Editing a minibinder against a CheW-like protein

The target was a CheW-like domain-containing protein from a Planctomycetota bacterium, possibly a single domain of it. Its site was built mostly from helices and loops, with a hydrophobic patch and several charged side chains.

Target sequence: MLNTVKYFQTKKDQAPKRLLSLGLSGQQIIMLTVGYHDGSIDKMPELINCLTFPIENEANEIIGVVGLTENLKTIIHGDLSTGIFNRLALNVYSKVIISSFLDTLDLLASGVPNAITLFSDDISALKNIDEVTLLRYYDTGLPIALEKAGITVRRNY

Starting 90-residue minibinder: DLAEFLIDYLESVVESGDIPLAQLSFLQLHQKARQSDEGAAALKNMTPEQKRRFRRLLRRLRRIFRAAKRAGPKINVPESIYDDLEDAMN

In silico complex, binder last:
Amino acid sequence: MLNTVKYFQTKKDQAPKRLLSLGLSGQQIIMLTVGYHDGSIDKMPELINCLTFPIENEANEIIGVVGLTENLKTIIHGDLSTGIFNRLALNVYSKVIISSFLDTLDLLASGVPNAITLFSDDISALKNIDEVTLLRYYDTGLPIALEKAGITVRRNY
Amino acid sequence: DLAEFLIDYLESVVESGDIPLAQLSFLQLHQKARQSDEGAAALKNMTPEQKRRFRRLLRRLRRIFRAAKRAGPKINVPESIYDDLEDAMN
Repeated sequence: MLNTVKYFQTKKDQAPKRLLSLGLSGQQIIMLTVGYHDGSIDKMPELINCLTFPIENEANEIIGVVGLTENLKTIIHGDLSTGIFNRLALNVYSKVIISSFLDTLDLLASGVPNAITLFSDDISALKNIDEVTLLRYYDTGLPIALEKAGITVRRNY
Repeated sequence: DLAEFLIDYLESVVESGDIPLAQLSFLQLHQKARQSDEGAAALKNMTPEQKRRFRRLLRRLRRIFRAAKRAGPKINVPESIYDDLEDAMN
């Protein structure tokens, strides 16, 4: 996993200009370890022609990859059930926004650093969070679980 | 030069006074050093001047984050990160 993700990082400049213009700064592309699958290796073939975003668990191990196509669709490689996109935000912010992967990217590009994406119903990583804003989130299970855990919930549609 | 870019970026965030963003950027730099060949190489291949700048930055960050922790915010920068980054430069 790690070596393949590192290889994709060496190819990030081969990404189509439209994908590189998501509004992420050069700093964010570097710091989020963004890569590109140009098809030059025989690994993760479903991610060919995608920007690649490594996803870590709580032990900072890479457990999977989110691919973003030119059509702005997401493709998942690996089991992300213990993964959180932009997980490090949970170490520094007491208030976070939970949103889809694309909305999280849009928030990051807009200068909002405390946005994350969950890939499962597990909220154990949020134990030190005081408040969650759910952006364009229509399901009821997550808000109920957060409130039972003592977390203030805001909704933004 | 990636090392120069990373030092300049982290310095600019520190100068902005946004402590949570500085902490996030610092944790991301540490993660990049562990999970990126280009990040690891950037830290290892710093010039002596870049190493002096980065060490000054590390000392400044350590003081800032310790002061912020005493003020009561949730700051979660493990002390081991400073040793990890020093080792990465060697």

Every structure here was predicted, and every binding outcome was computed from those models rather than measured.

The binder's first helix rested on target Q27, I30 and M31. Its second helix supplied most of the interface, reaching from target V92 and Y93 across L88 to E56. On the third helix, binder D37 and E38 formed salt bridges with target K6 and K12. Each mutant was made from, and compared with, the best design up to that point, called the parent sequence.

The first mutant carried L27A, and predicted affinity fell sharply. Binder L27, in the second helix, had lain against target L88, but with alanine the binder could not be placed reliably. Alanine suits a helix well, so the likelier problem was the loss of leucine's hydrophobic bulk.

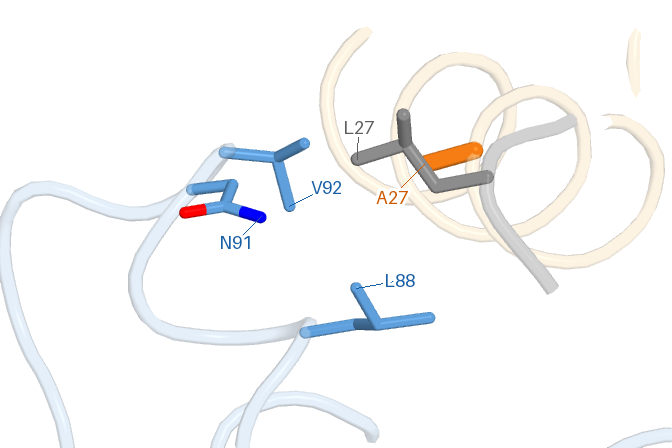
Binder edit L27A is shown with target L88, N91 and V92, with the old side chain gray, the new one orange and target residues blue. Each close-up shows one of several predicted models, with close polar atoms joined by dashes; the text counts only contacts that most of the models share.

P20K, early in the second helix, was predicted to improve binding. Proline had touched only target Y93, whereas lysine lay against both V92 and Y93. Lysine has a long hydrocarbon stem beneath its charge, which may have covered these side chains better, and removing proline may also have relaxed the backbone. This mutant became the parent sequence.

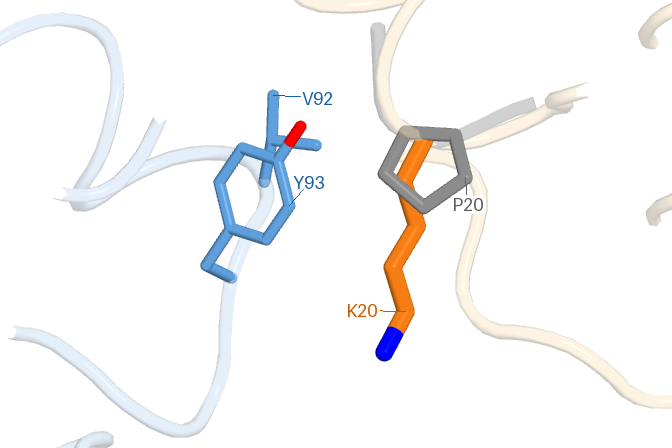
Binder edit P20K is shown with target V92 and Y93.

Q28Y, midway along the same helix, underperformed in silico. Glutamine had contacted target M31; tyrosine kept that contact, reached target L32 and L88, and hydrogen-bonded to N86. These richer contacts did not explain the result, a reminder that touching more of a target need not help. The edit was set aside.

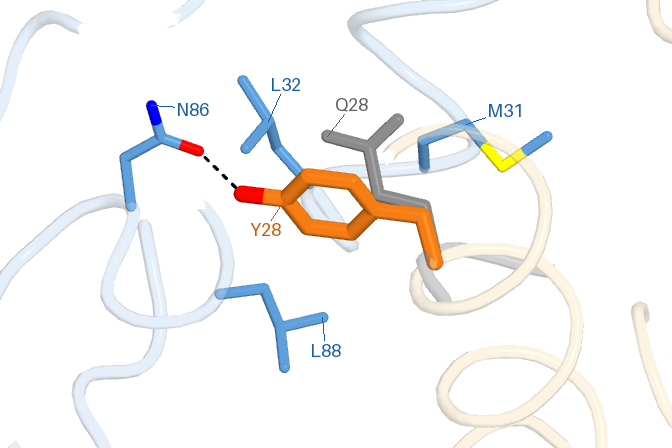
Binder edit Q28Y is shown among target M31, L32, N86 and L88.

S36N, in the loop after the second helix, was computed to be strongly unfavorable. In the parent sequence, serine only grazed target K6 and Q9, while asparagine made a hydrogen bond to Q9. Nothing in that exchange accounted for the loss, although the turn may have needed the smaller residue. Serine stayed.

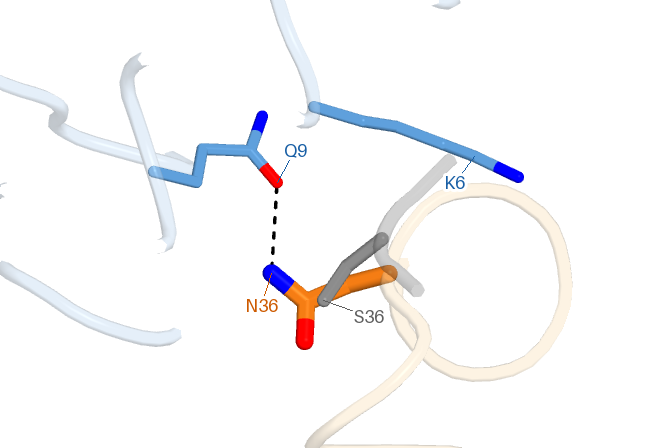
Binder edit S36N is shown beside target K6 and Q9.

The next mutant combined L2A and L27P, which were predicted to impair binding severely. Binder L2, in the first helix, had only brushed target I30, while L27 had met target L88. No dependable bound arrangement emerged for the mutant. Proline tends to break a helix from within, making L27P the natural suspect, but the pair did not separate the two effects.

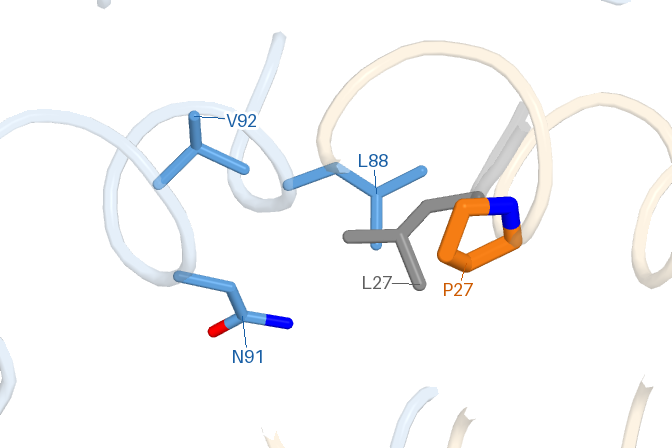
Binder edit L27P is overlaid on the parent's pose, with target L88, N91 and V92.

N76T left predicted affinity essentially unchanged. This binder loop residue had hydrogen-bonded to the backbone of target N91, which threonine scarcely reached. Meanwhile, binder K74 gained a salt bridge to target D130 and a hydrogen bond to the backbone of N128. The loop may simply have traded one attachment for another, and the parent sequence was retained.

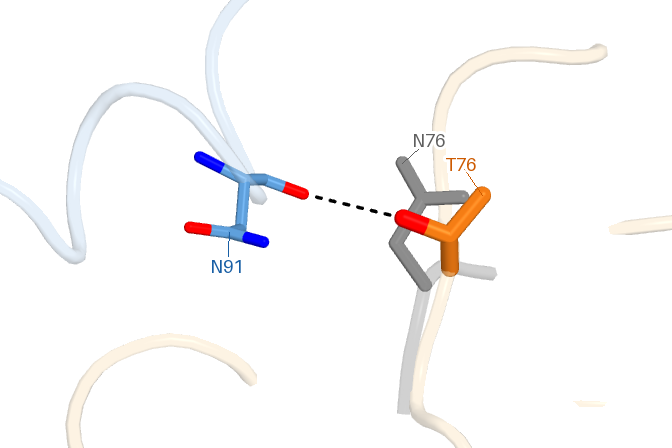
Binder edit N76T is shown next to target N91.

Together, L27E and S36N were expected to reduce affinity greatly. Binder L27 had rested on target L88, and S36 had skimmed target K6 and Q9, but the mutant's placement was too uncertain to assign contacts. A carboxylate against a leucine is usually costly. However, S36N had been strongly unfavorable alone, so the glutamate could not be singled out.

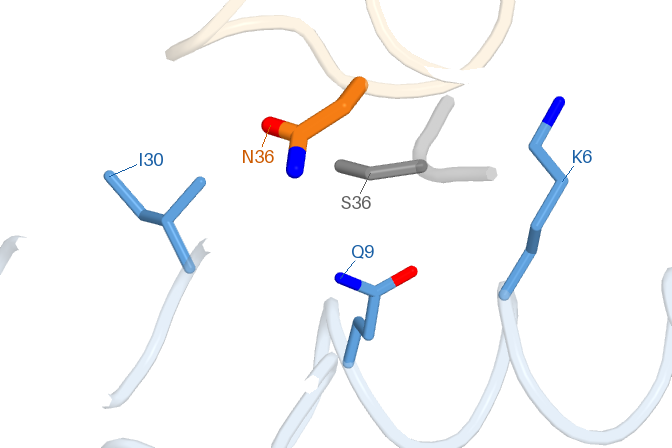
Binder edit S36N is shown with target K6, Q9 and I30.

With Q28D and K32I, both in the second helix, predicted affinity dropped steeply. Binder Q28 had contacted target M31, and K32 had lain across target I30 and M31 while hydrogen-bonding to the I30 backbone. The mutant gave no trustworthy complex. Aspartate may have brought charge too near the hydrophobic patch, and an isoleucine side chain cannot donate a hydrogen bond; either could have mattered.

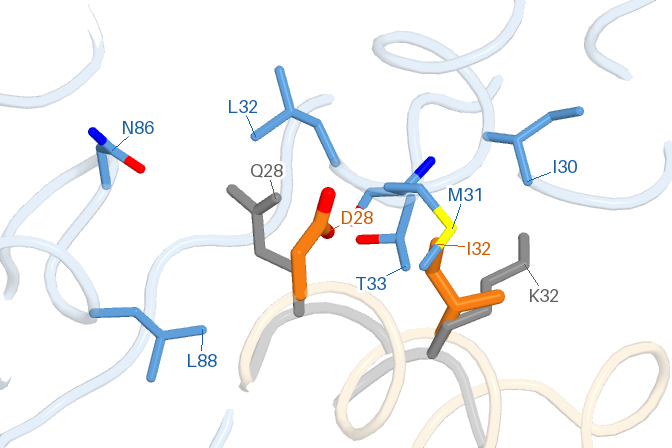
Binder edits Q28D and K32I are overlaid on the parent's pose, near target I30, M31, N86 and L88.

A mutant bearing L2D and D37M was computed to be unfavorable. Binder position 2 stayed in marginal contact with target I30. In the third helix, methionine gave up the salt bridge from D37 to target K6 and hardly touched that lysine. The lost charge pair seemed the more plausible cause, though neither edit was tested alone. Both were discarded.

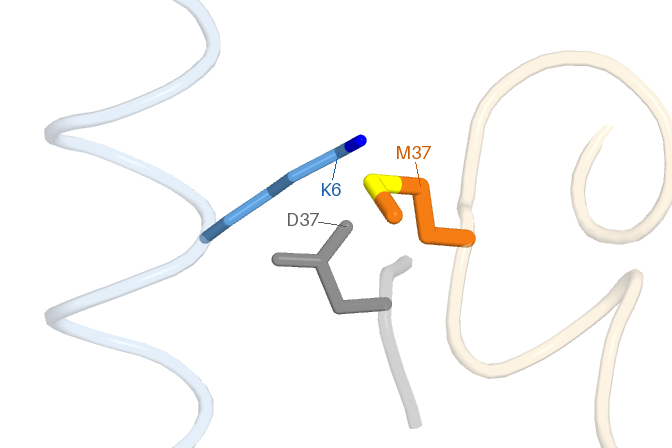
Binder edit D37M is shown beside target K6.

A33V, late in the second helix, outperformed the parent sequence in silico. Neither alanine nor valine made lasting contact with the target, but their neighbors changed partners. Binder R34 gained a salt bridge to target E56 and a hydrogen bond to the N60 backbone, and binder Q35 bonded to target T33, while binder Q31 lost its bond to E56. Valine probably acted indirectly, by adjusting how the helix sat. It joined P20K in the parent sequence.

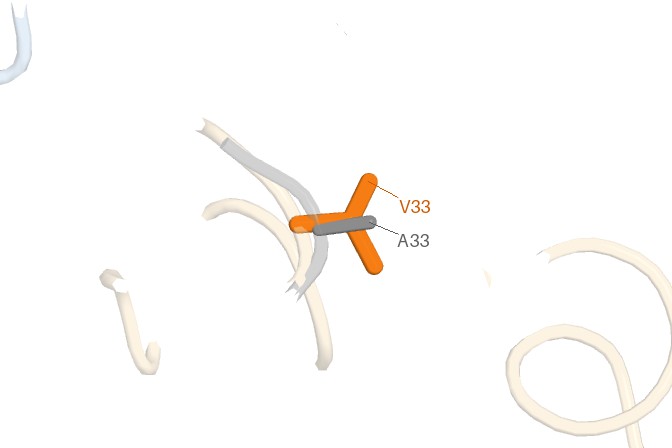
Binder edit A33V is shown, with no target residue close enough to draw.

L61N, in the fourth helix, was computed to be about neutral. Neither side chain engaged the target steadily. Elsewhere, gains such as binder L27 meeting target N91 came with losses such as the salt bridge from binder R34 to target E56, and these may have balanced out. The edit was not carried forward.

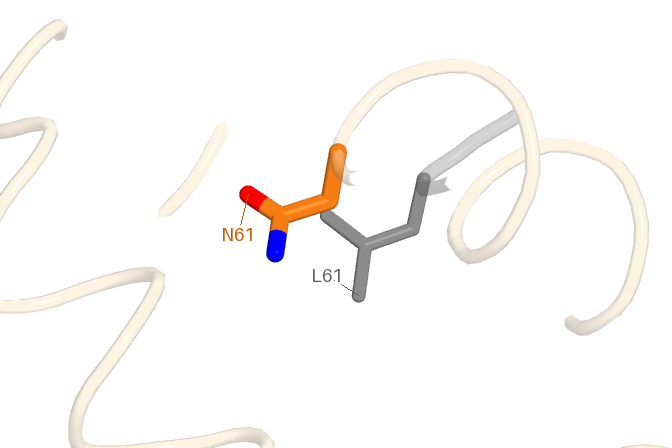
Binder edit L61N is shown, with no target residue within drawing distance.

Predicted affinity fell with Q35E, at the end of the second helix. Glutamine had hydrogen-bonded to target T33 and E56. Glutamate still touched target I62, but it lost those bonds and set a negative charge close to E56, and binder R34 lost its salt bridge there too. Because the two side chains are nearly the same shape, repulsion and the missing hydrogen-bond donor were the likely reasons.

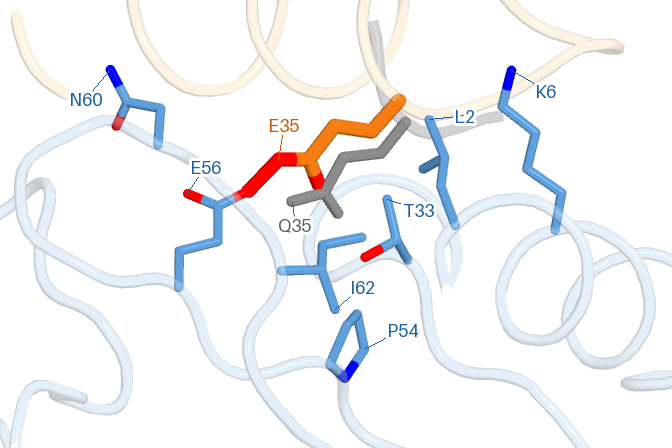
Binder edit Q35E is shown with target residues including T33, E56, N60 and I62.

Pairing Q28Y with Q31R was expected to enhance affinity. Binder Q28 had only skirted target M31, L32, N86 and L88; tyrosine settled against the hydrophobic members of that group and hydrogen-bonded to N86. One helical turn along, arginine kept the contact of Q31 with target L88, adding a salt bridge to E56 and a hydrogen bond to the M31 backbone. Since Q28Y had underperformed earlier, arginine may have made the difference. Yet Q31R was never tried alone, and the parent had since acquired A33V, so the credit belonged to the pair. Both edits entered the parent sequence.

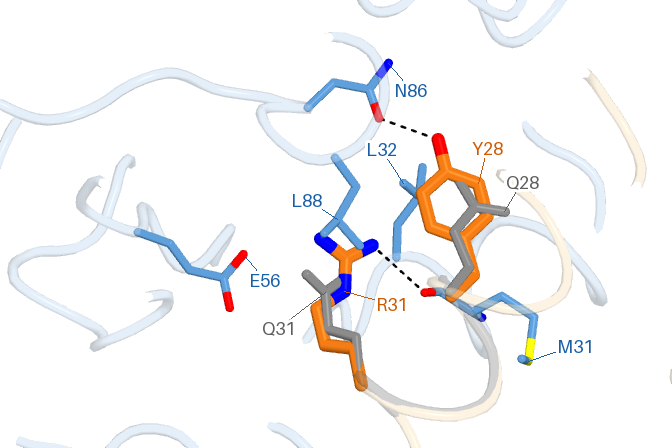
Binder edits Q28Y and Q31R are shown with target M31, L32, E56, N86 and L88.

Y28R was predicted to impair binding markedly. Arginine preserved the contact with target M31 and the hydrogen bond to N86, but no longer reached L32 or L88. Binder L6 and L29 also came away from target M31. In this background, the position apparently needed the ring's hydrophobic surface, or tolerated charge poorly. Tyrosine was kept.

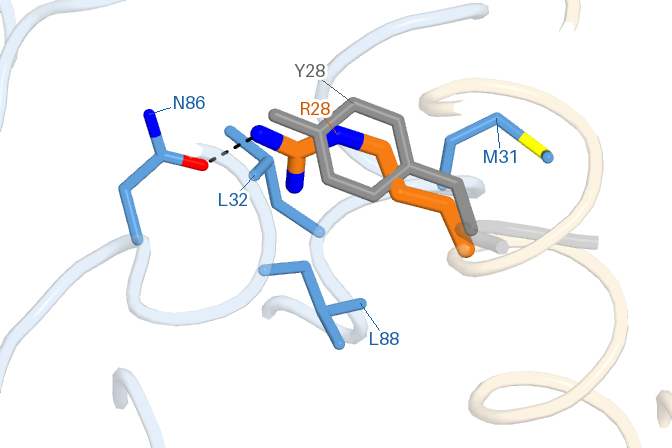
Binder edit Y28R is shown among target M31, L32, N86 and L88.

Q23K with E38D made little difference to predicted affinity. In the second helix, lysine kept glutamine's contact with target V92 and added a hydrogen bond to the N91 backbone. In the third, the shorter aspartate lost the salt bridge from E38 to target K12. A gain may have offset a loss, and neither edit was adopted.

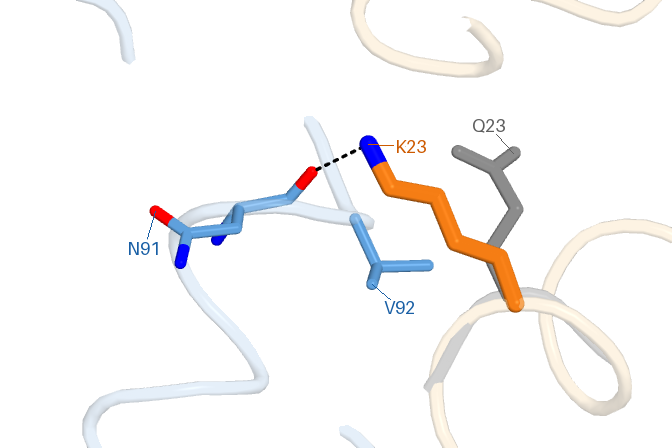
Binder edit Q23K is shown beside target N91 and V92.

The mutant with F5L and Q35G underperformed in silico. In the first helix, phenylalanine had spanned target Q27, I30 and M31, whereas leucine reached only I30. Glycine gave up everything binder Q35 had done, including packing against target L2 and I62 and hydrogen bonding to Q9 and E56. Both edits thinned the interface, and their shares of the loss remained unknown.

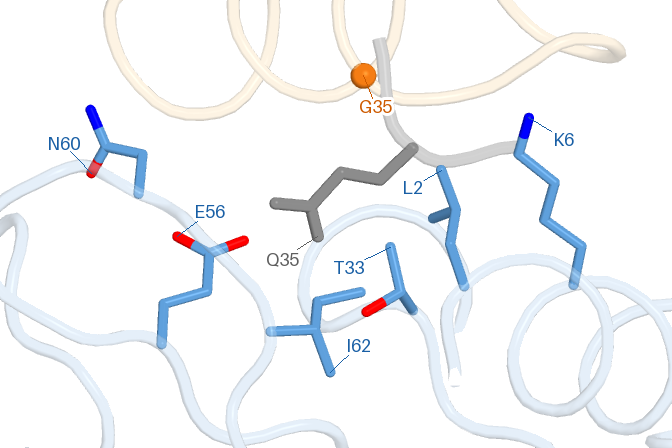
Binder edit Q35G is shown with target residues including L2, T33, E56 and I62.

The best design overall carried P20K, Q28Y, Q31R and A33V. It far outperformed the starting design in silico, and its interface was predicted with confidence.

Final sequence: DLAEFLIDYLESVVESGDIKLAQLSFLYLHRKVRQSDEGAAALKNMTPEQKRRFRRLLRRLRRIFRAAKRAGPKINVPESIYDDLEDAMN

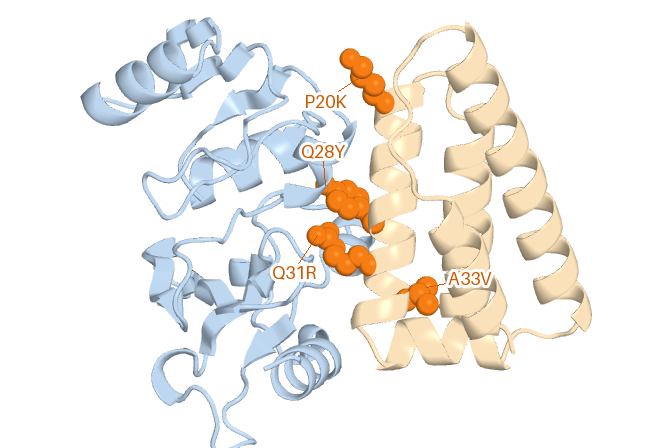
The whole final complex is shown with the target pale blue, the binder pale orange and the side chains changed by P20K, Q28Y, Q31R and A33V as orange spheres.

Against this target, the predictions favored a second helix that covered the hydrophobic patch and offered complementary polar groups beside it. That meant leucine at binder position 27 against target L88, and lysine at position 20 along target V92 and Y93. Tyrosine at 28, over target M31, L32 and L88, was favored in company with arginine at 31, which paired with target E56. Glutamine at binder position 35 gave that same acid a neutral hydrogen-bond partner, while valine at 33 helped without steady contact. Binder F5, K32, D37 and E38 completed the preferred interface, with the acids facing target K6 and K12, although their support came only from paired edits.

The predictions disfavored shrinking binder L27, placing a negative charge beside target E56, and replacing binder S36 with asparagine. Mutants with charge at binder position 27 or 28, proline at 27 or glycine at 35 also fared poorly, mostly alongside a second edit. Added contacts alone did not reliably raise predicted affinity, so each side chain had to be judged together with its neighbors.